User: The target is a VOC family protein from Actinomycetota.
Target sequence: MTTGFDHLYVETHDWVAALAFWARLGFQLEYDTGHQSGALRHPQGGPTVFLAQQSLEDPLATEVYLGALPDYEIPAGVHVVSPFVESHWGTKVAIIQDPDGHRYRIQAPTE
Starting minibinder: SEEEKIVERVLRRVERMREMLKENGKENVSYVRRILDKAAFNVYRMLEDDSFVMMKKLLDELWSVIEYIEKGR

Predicted complex (target, then binder):
């Protein structure tokens, strides 16, 4: 079983404008990388939003991450776009798709 | 240890990302930035104290390379 929503990964073309947008919705910057990206959290709860600036020349992504324990297996009947693959930072990530074509990522520890 | 495994994996991947930027930095810079931002968030969540500081410094160095390439694009 998944552990629910883990975080959102949200890209922007304008870090300053995006921060102002999320601040108007009550989010607070918990961690600033110093490189136009960072972690936002709402005081009322919910998952972290990790906000990251991307080049104007590139399309923006919004990615929804579910969490899971290391022994989690994707149930039969779920459309798997990508099986679990080791991430660049020591977790494993899979991509699934709902019946309407919306994609979700599942991140779990490797052990 | 788990921290040692994470650190080892990140070190290897930082070197691979440097290679990608050297080989074709203009084409690879956006891809590397995405990986770098996601790595930074997960390092922040998973590592503590000295390990976090060390890994953050390595990621900052790579960000500097990315920013240089982006200015020249």
């Amino acid at each position: 079983m998944t552990t629910g929503f883990d975080h959102l990964y949200v890209e922007t073309h304008d870090w300053v404008a995006a921060l102002a947008f999320w601040a108007r919705l009550g989010f607070q910057l918990e961690y600033d990388t110093g490189h136009q990206s960072g972690a936002l959290r709402h005081p009322q709860g919910g998952p972290t939003v990790f906000l990251a600036q991307q080049s104007l020349e590139d399309p923006l992504a919004t990615e929804v991450y579910l969490g899971a324990l290391p022994d989690y297996e994707i149930p039969a009947g779920v459309h798997v776009v990508s099986p679990f693959v080791e991430s660049h930072w020591g977790t494993k990530v899979a991509i699934i798709q709902d019946p309407d074509g919306h994609r979700y990522r599942i991140q779990a520890p490797t052990e | 240890s788990e921290e040692e495994k994470i650190v080892e994996r990140v070190l290897r991947r930082v070197e691979r990302m440097r290679e990608m930027l050297k080989e074709n930095g203009k084409e690879n810079v956006s891809y590397v930035r995405r990986i770098l931002d996601k790595a930074a968030f997960n390092v922040y969540r998973m590592l503590e104290d000295d390990s976090f500081v060390m890994m953050k410094k390595l990621l900052d160095e790579l960000w500097s390379v990315i920013e240089y390439i982006e200015k020249g694009r």
What is the site like?

Model: The binder's second helix lies across target strands bearing H7, Y9, Y31 and F50. Its first helix meets the target loop carrying H88 and W89, and its third meets the loop carrying T33 and H35. All structures, gains, losses and neutral effects here are computed, not measured. Each step mutates the parent, the best design so far.

User: What do R9K, K38D and N42H do?

Model: Together they are computed to be unfavorable. Binder positions 9 and 38 lose salt bridges to target E86 and E63, while position 42 stays against target W89. An acid near target E63 may be repelled, but no mutation is isolated.

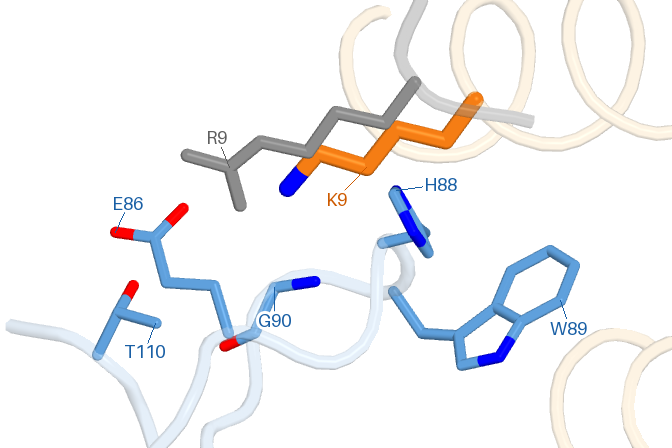
R9K near target E86 and H88, with the old side chain gray, the new one orange and target residues blue. In every panel, a dashed line is a polar contact in that particular model; the text goes by what most predictions agree on, which may be fewer bonds.

User: And Y44W?

Model: That is a predicted gain, and it enters the parent. Tyrosine rests against target Y31 alone, whereas tryptophan also reaches target E30 and A39. The larger ring may suit these strands, though extra contact need not be the cause.

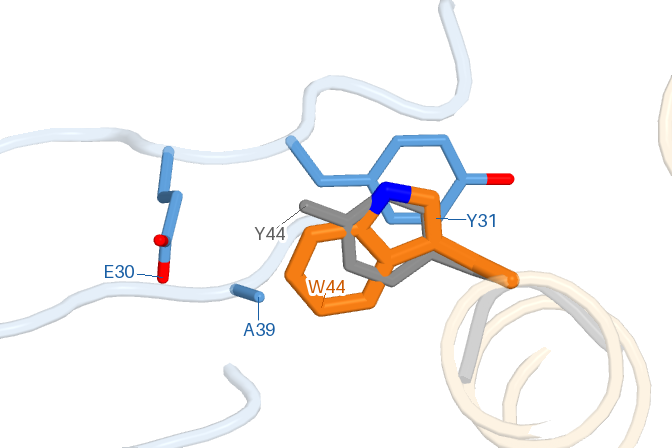
Y44W beside target E30, Y31 and A39.

User: What about W63E?

Model: It is expected to hurt. Tryptophan covers target T33 and H35; glutamate keeps only H35, which also loses its hydrogen bond from binder E67. A charged group probably suits this loop less than an aromatic ring.

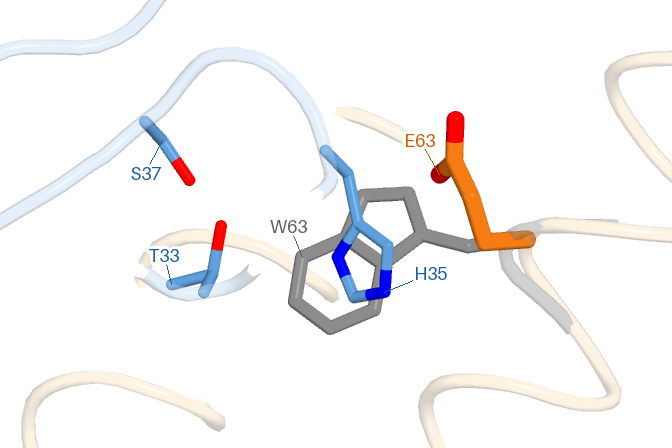
W63E beside target T33 and H35.

User: How do R13Q, W44Y and W63Y fare?

Model: The prediction is essentially unchanged, so the parent stays. Binder Q13 preserves arginine's hydrogen bond and packing with target H88. The tyrosines keep target Y31 and H35 but give up E30, A39 and T33, so these contacts can shrink without an evident net cost.

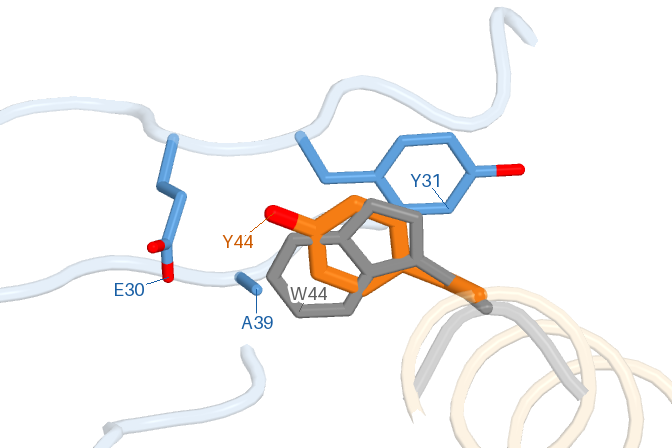
W44Y beside target E30, Y31 and A39.

User: What does R33K do?

Model: It is computed to be neutral and is not kept. A hydrogen bond moves from the backbone of target H35 to that of Q53, plausibly an even trade.

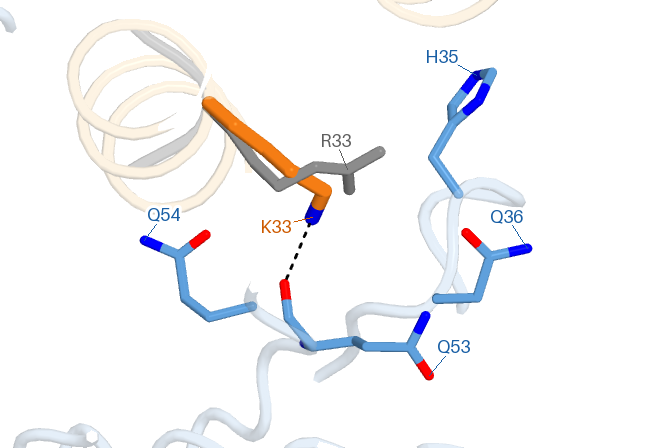
R33K near target H35 and Q53.

User: And W44K?

Model: Little change is predicted, and tryptophan stays. Lysine touches only target Y31, as tyrosine does, yet roughly matches tryptophan. The contacts therefore don't explain tryptophan's advantage over tyrosine.

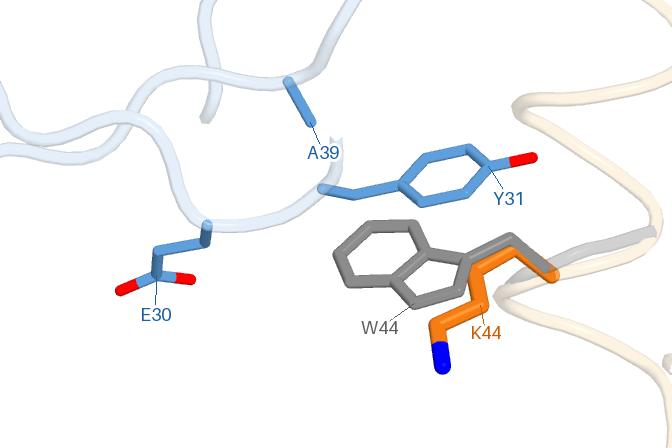
W44K beside target E30, Y31 and A39.

User: What about R9Y, R33T and N42T?

Model: This step is a predicted loss. The mutations respectively remove a salt bridge to target E86 and hydrogen bonds to the target's H35 backbone and Q107. Positions 9 and 42 retain their packing, so the missing polar links may be responsible.

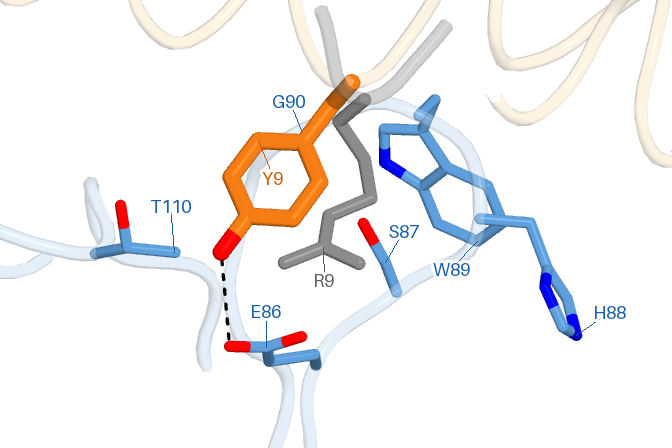
R9Y near target E86 and G90.

User: How about R9Q, Y31Q and F41W?

Model: They are computed to be strongly unfavorable. Binder F41 sits among target H7, A39, T48 and F50; tryptophan loses A39 and may be too bulky there. However, the salt bridge to target E86 also disappears, as does binder Y31's slight contact with target H88, so the cause is uncertain.

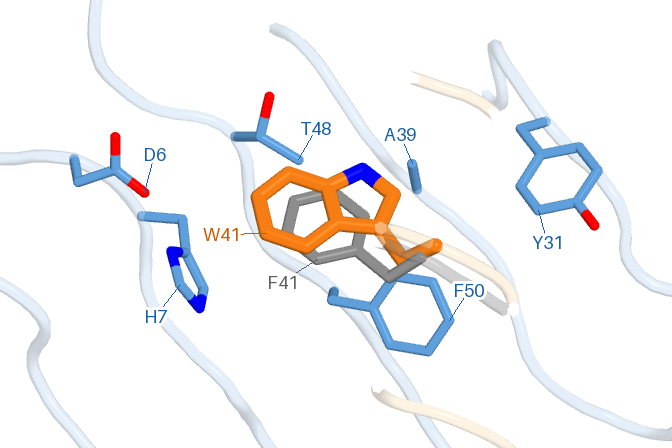
F41W among target H7, A39, T48 and F50.

User: What comes of R33T, D37H and W63Y?

Model: No appreciable change is expected, and none is kept. Binder H37 retains the hydrogen bond to target S37, adding packing on F50 and a bond to the Q53 backbone. That may offset the other mutations' lost contacts with target T33 and the H35 backbone.

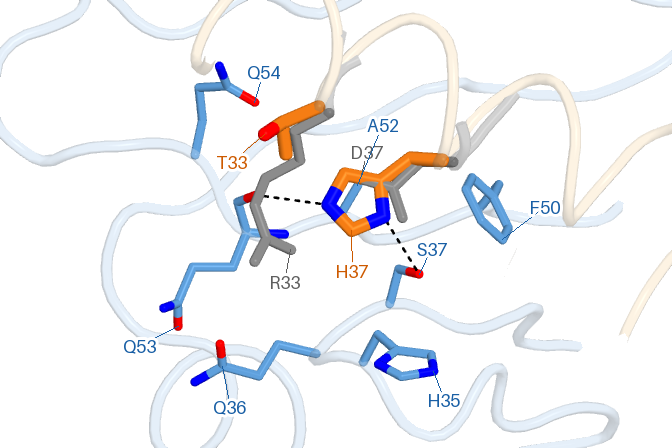
D37H and R33T near target H35, S37, F50 and Q53.

User: And D60K?

Model: The charge reversal is expected to hurt. Aspartate hydrogen-bonds to target H35, which lysine only grazes, and binder K56 loses its hold on target T33. An acid may both accept the histidine's bond and steady that nearby lysine.

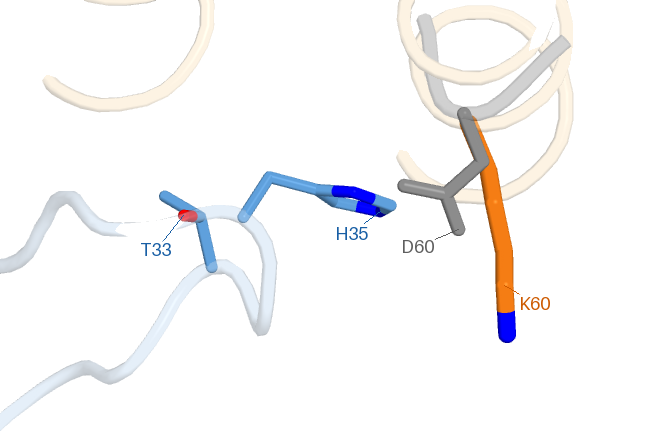
D60K beside target T33 and H35.

User: What about R33K, A40T and E67K?

Model: They are predicted to be level with the parent, which stays. Binder position 33 loses its hydrogen bond to the target backbone, while threonine packs more closely than alanine on target T33. Binder K67 still bonds to target H35, suggesting that either charge can serve there.

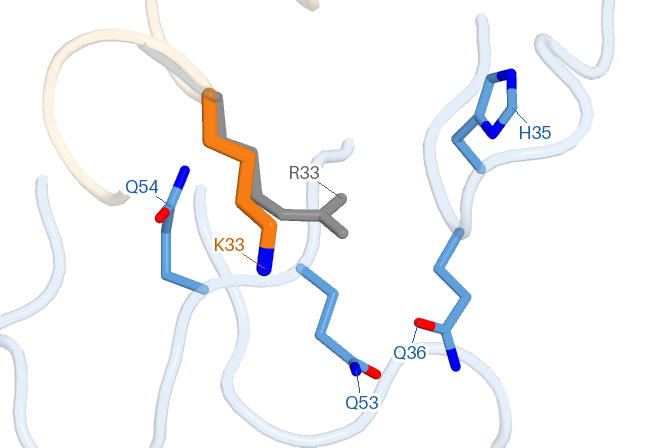
R33K near target H35, Q53 and Q54.

User: How do S30G, A39F and A40S fare?

Model: They are computed to be favorable, and all three join the parent. Glycine gives up serine's hydrogen bond to target D58 but keeps the backbone bond to Q54. Where the alanines hardly reach the target, binder F39 now packs against target W89 and binder S40 hydrogen-bonds to target Y31. Filling those gaps plausibly helps, though the mutations' shares cannot be separated.

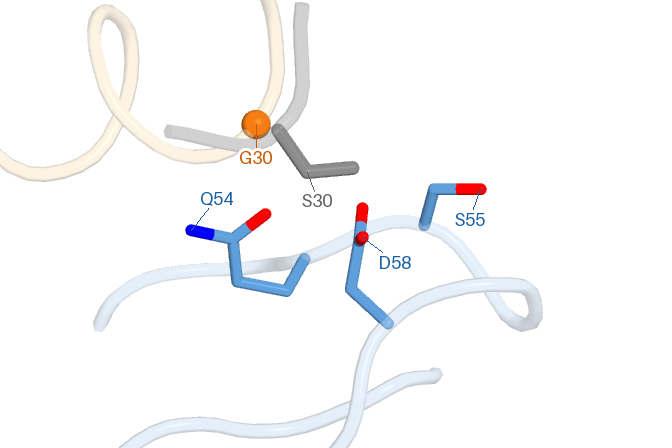
S30G near target Q54, S55 and D58.

User: What do L21W, V29A and V65T do?

Model: They bring a predicted loss. None of these positions contacts the target consistently, before or after, yet binder R73 loses its links to target S55 and D58. Altered packing within the binder could be the reason.

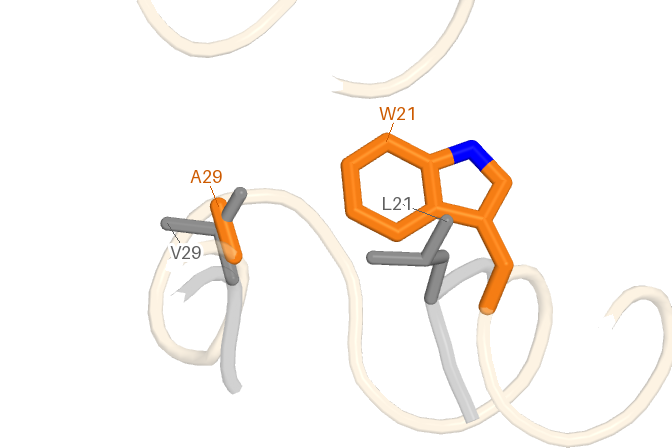
L21W and V29A, with no target residue close enough to draw.

User: And N42R, M54R and E61A?

Model: The computed effect is neutral, leaving the parent in place. Binder R42 keeps asparagine's bond to the target W89 backbone and extends to G90 and T91. The other two positions make no lasting target contact in either form.

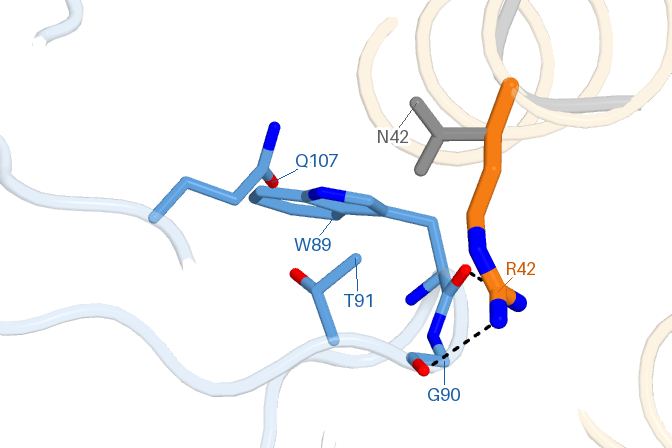
N42R beside target W89, G90 and T91.

User: What about R13K, W44Y and W63K?

Model: A large loss is predicted. Binder position 13 loses its salt bridge to target E86, and replacing the tryptophans removes packing on target E30, A39 and T33. Binder D60 and E67 also stop bonding to target H35. As with W63E, a charge at position 63 may unsettle this patch, though here it is not isolated.

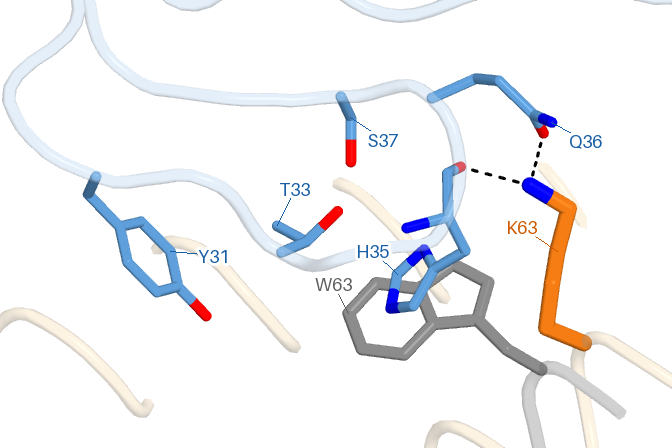
W63K beside target T33 and H35.

User: What does N42R do alone?

Model: It is expected to make little difference and is not adopted. Arginine again adds a bond to the target G90 backbone and packing on G90 and T91. The cost of ordering a flexible side chain may cancel those additions.

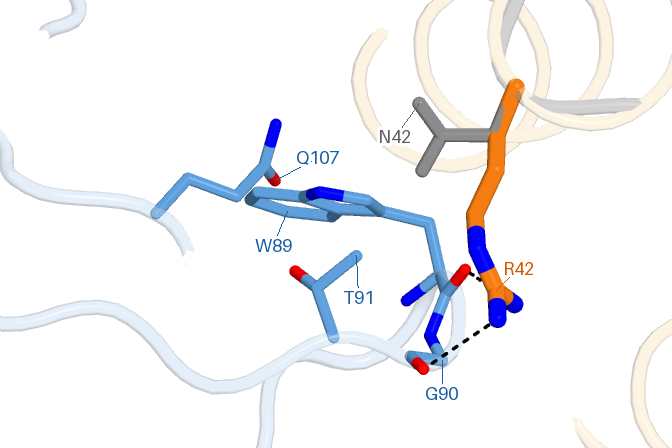
N42R near target W89, G90, T91 and Q107.

User: How about R13W, E67D and R73K?

Model: This step is computed to be unfavorable. Tryptophan stays against target H88 but cannot form arginine's salt bridge to E86. The shorter aspartate scarcely reaches target H35, and lysine loses the links to target S55, E57 and D58. Preserving charge is apparently not enough to preserve these contacts.

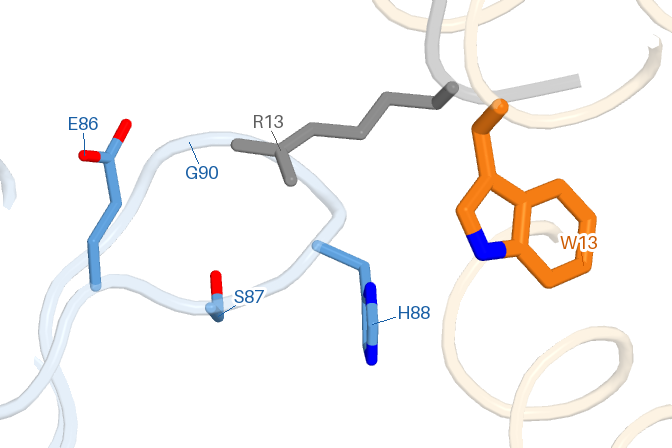
R13W near target E86 and H88.

User: Which design is best overall?

Model: It is the one carrying Y44W, S30G, A39F and A40S, a large predicted gain over the start, with a confidently modelled interface.
Final sequence: SEEEKIVERVLRRVERMREMLKENGKENVGYVRRILDKFSFNVWRMLEDDSFVMMKKLLDELWSVIEYIEKGR

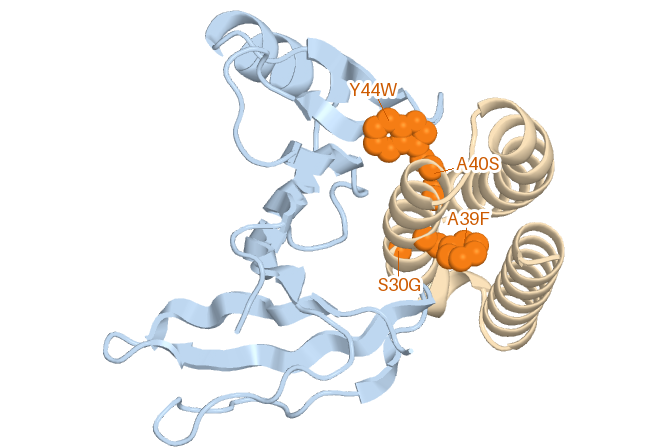
The final complex, with the target pale blue, the binder pale orange and side chains that differ from the start as orange spheres.

User: What does this target want from a binder?

Model: The predictions favor an aromatic center: binder F41 against target H7 and F50, binder F39 against target W89, and binder W44 against target Y31, although lysine also serves at 44. Small G30 and S40 accompany F39 in a predicted gain. Around this center, binder R13, R34, K38, R45 and R73 pair with target acids E86, E11, E63, D6 and E57/D58, respectively. At the target's H35 loop, they favor a ring at binder position 63, aspartate at 60 and a polar side chain long enough to bond from 67.

They disfavor a charge at binder position 63 and lysine at 60. Less certainly, because the evidence comes from combined mutations, they also disfavor enlarging F41, making position 38 acidic, giving up the R13 and R73 salt bridges, and disturbing the binder's own hydrophobic residues away from the interface.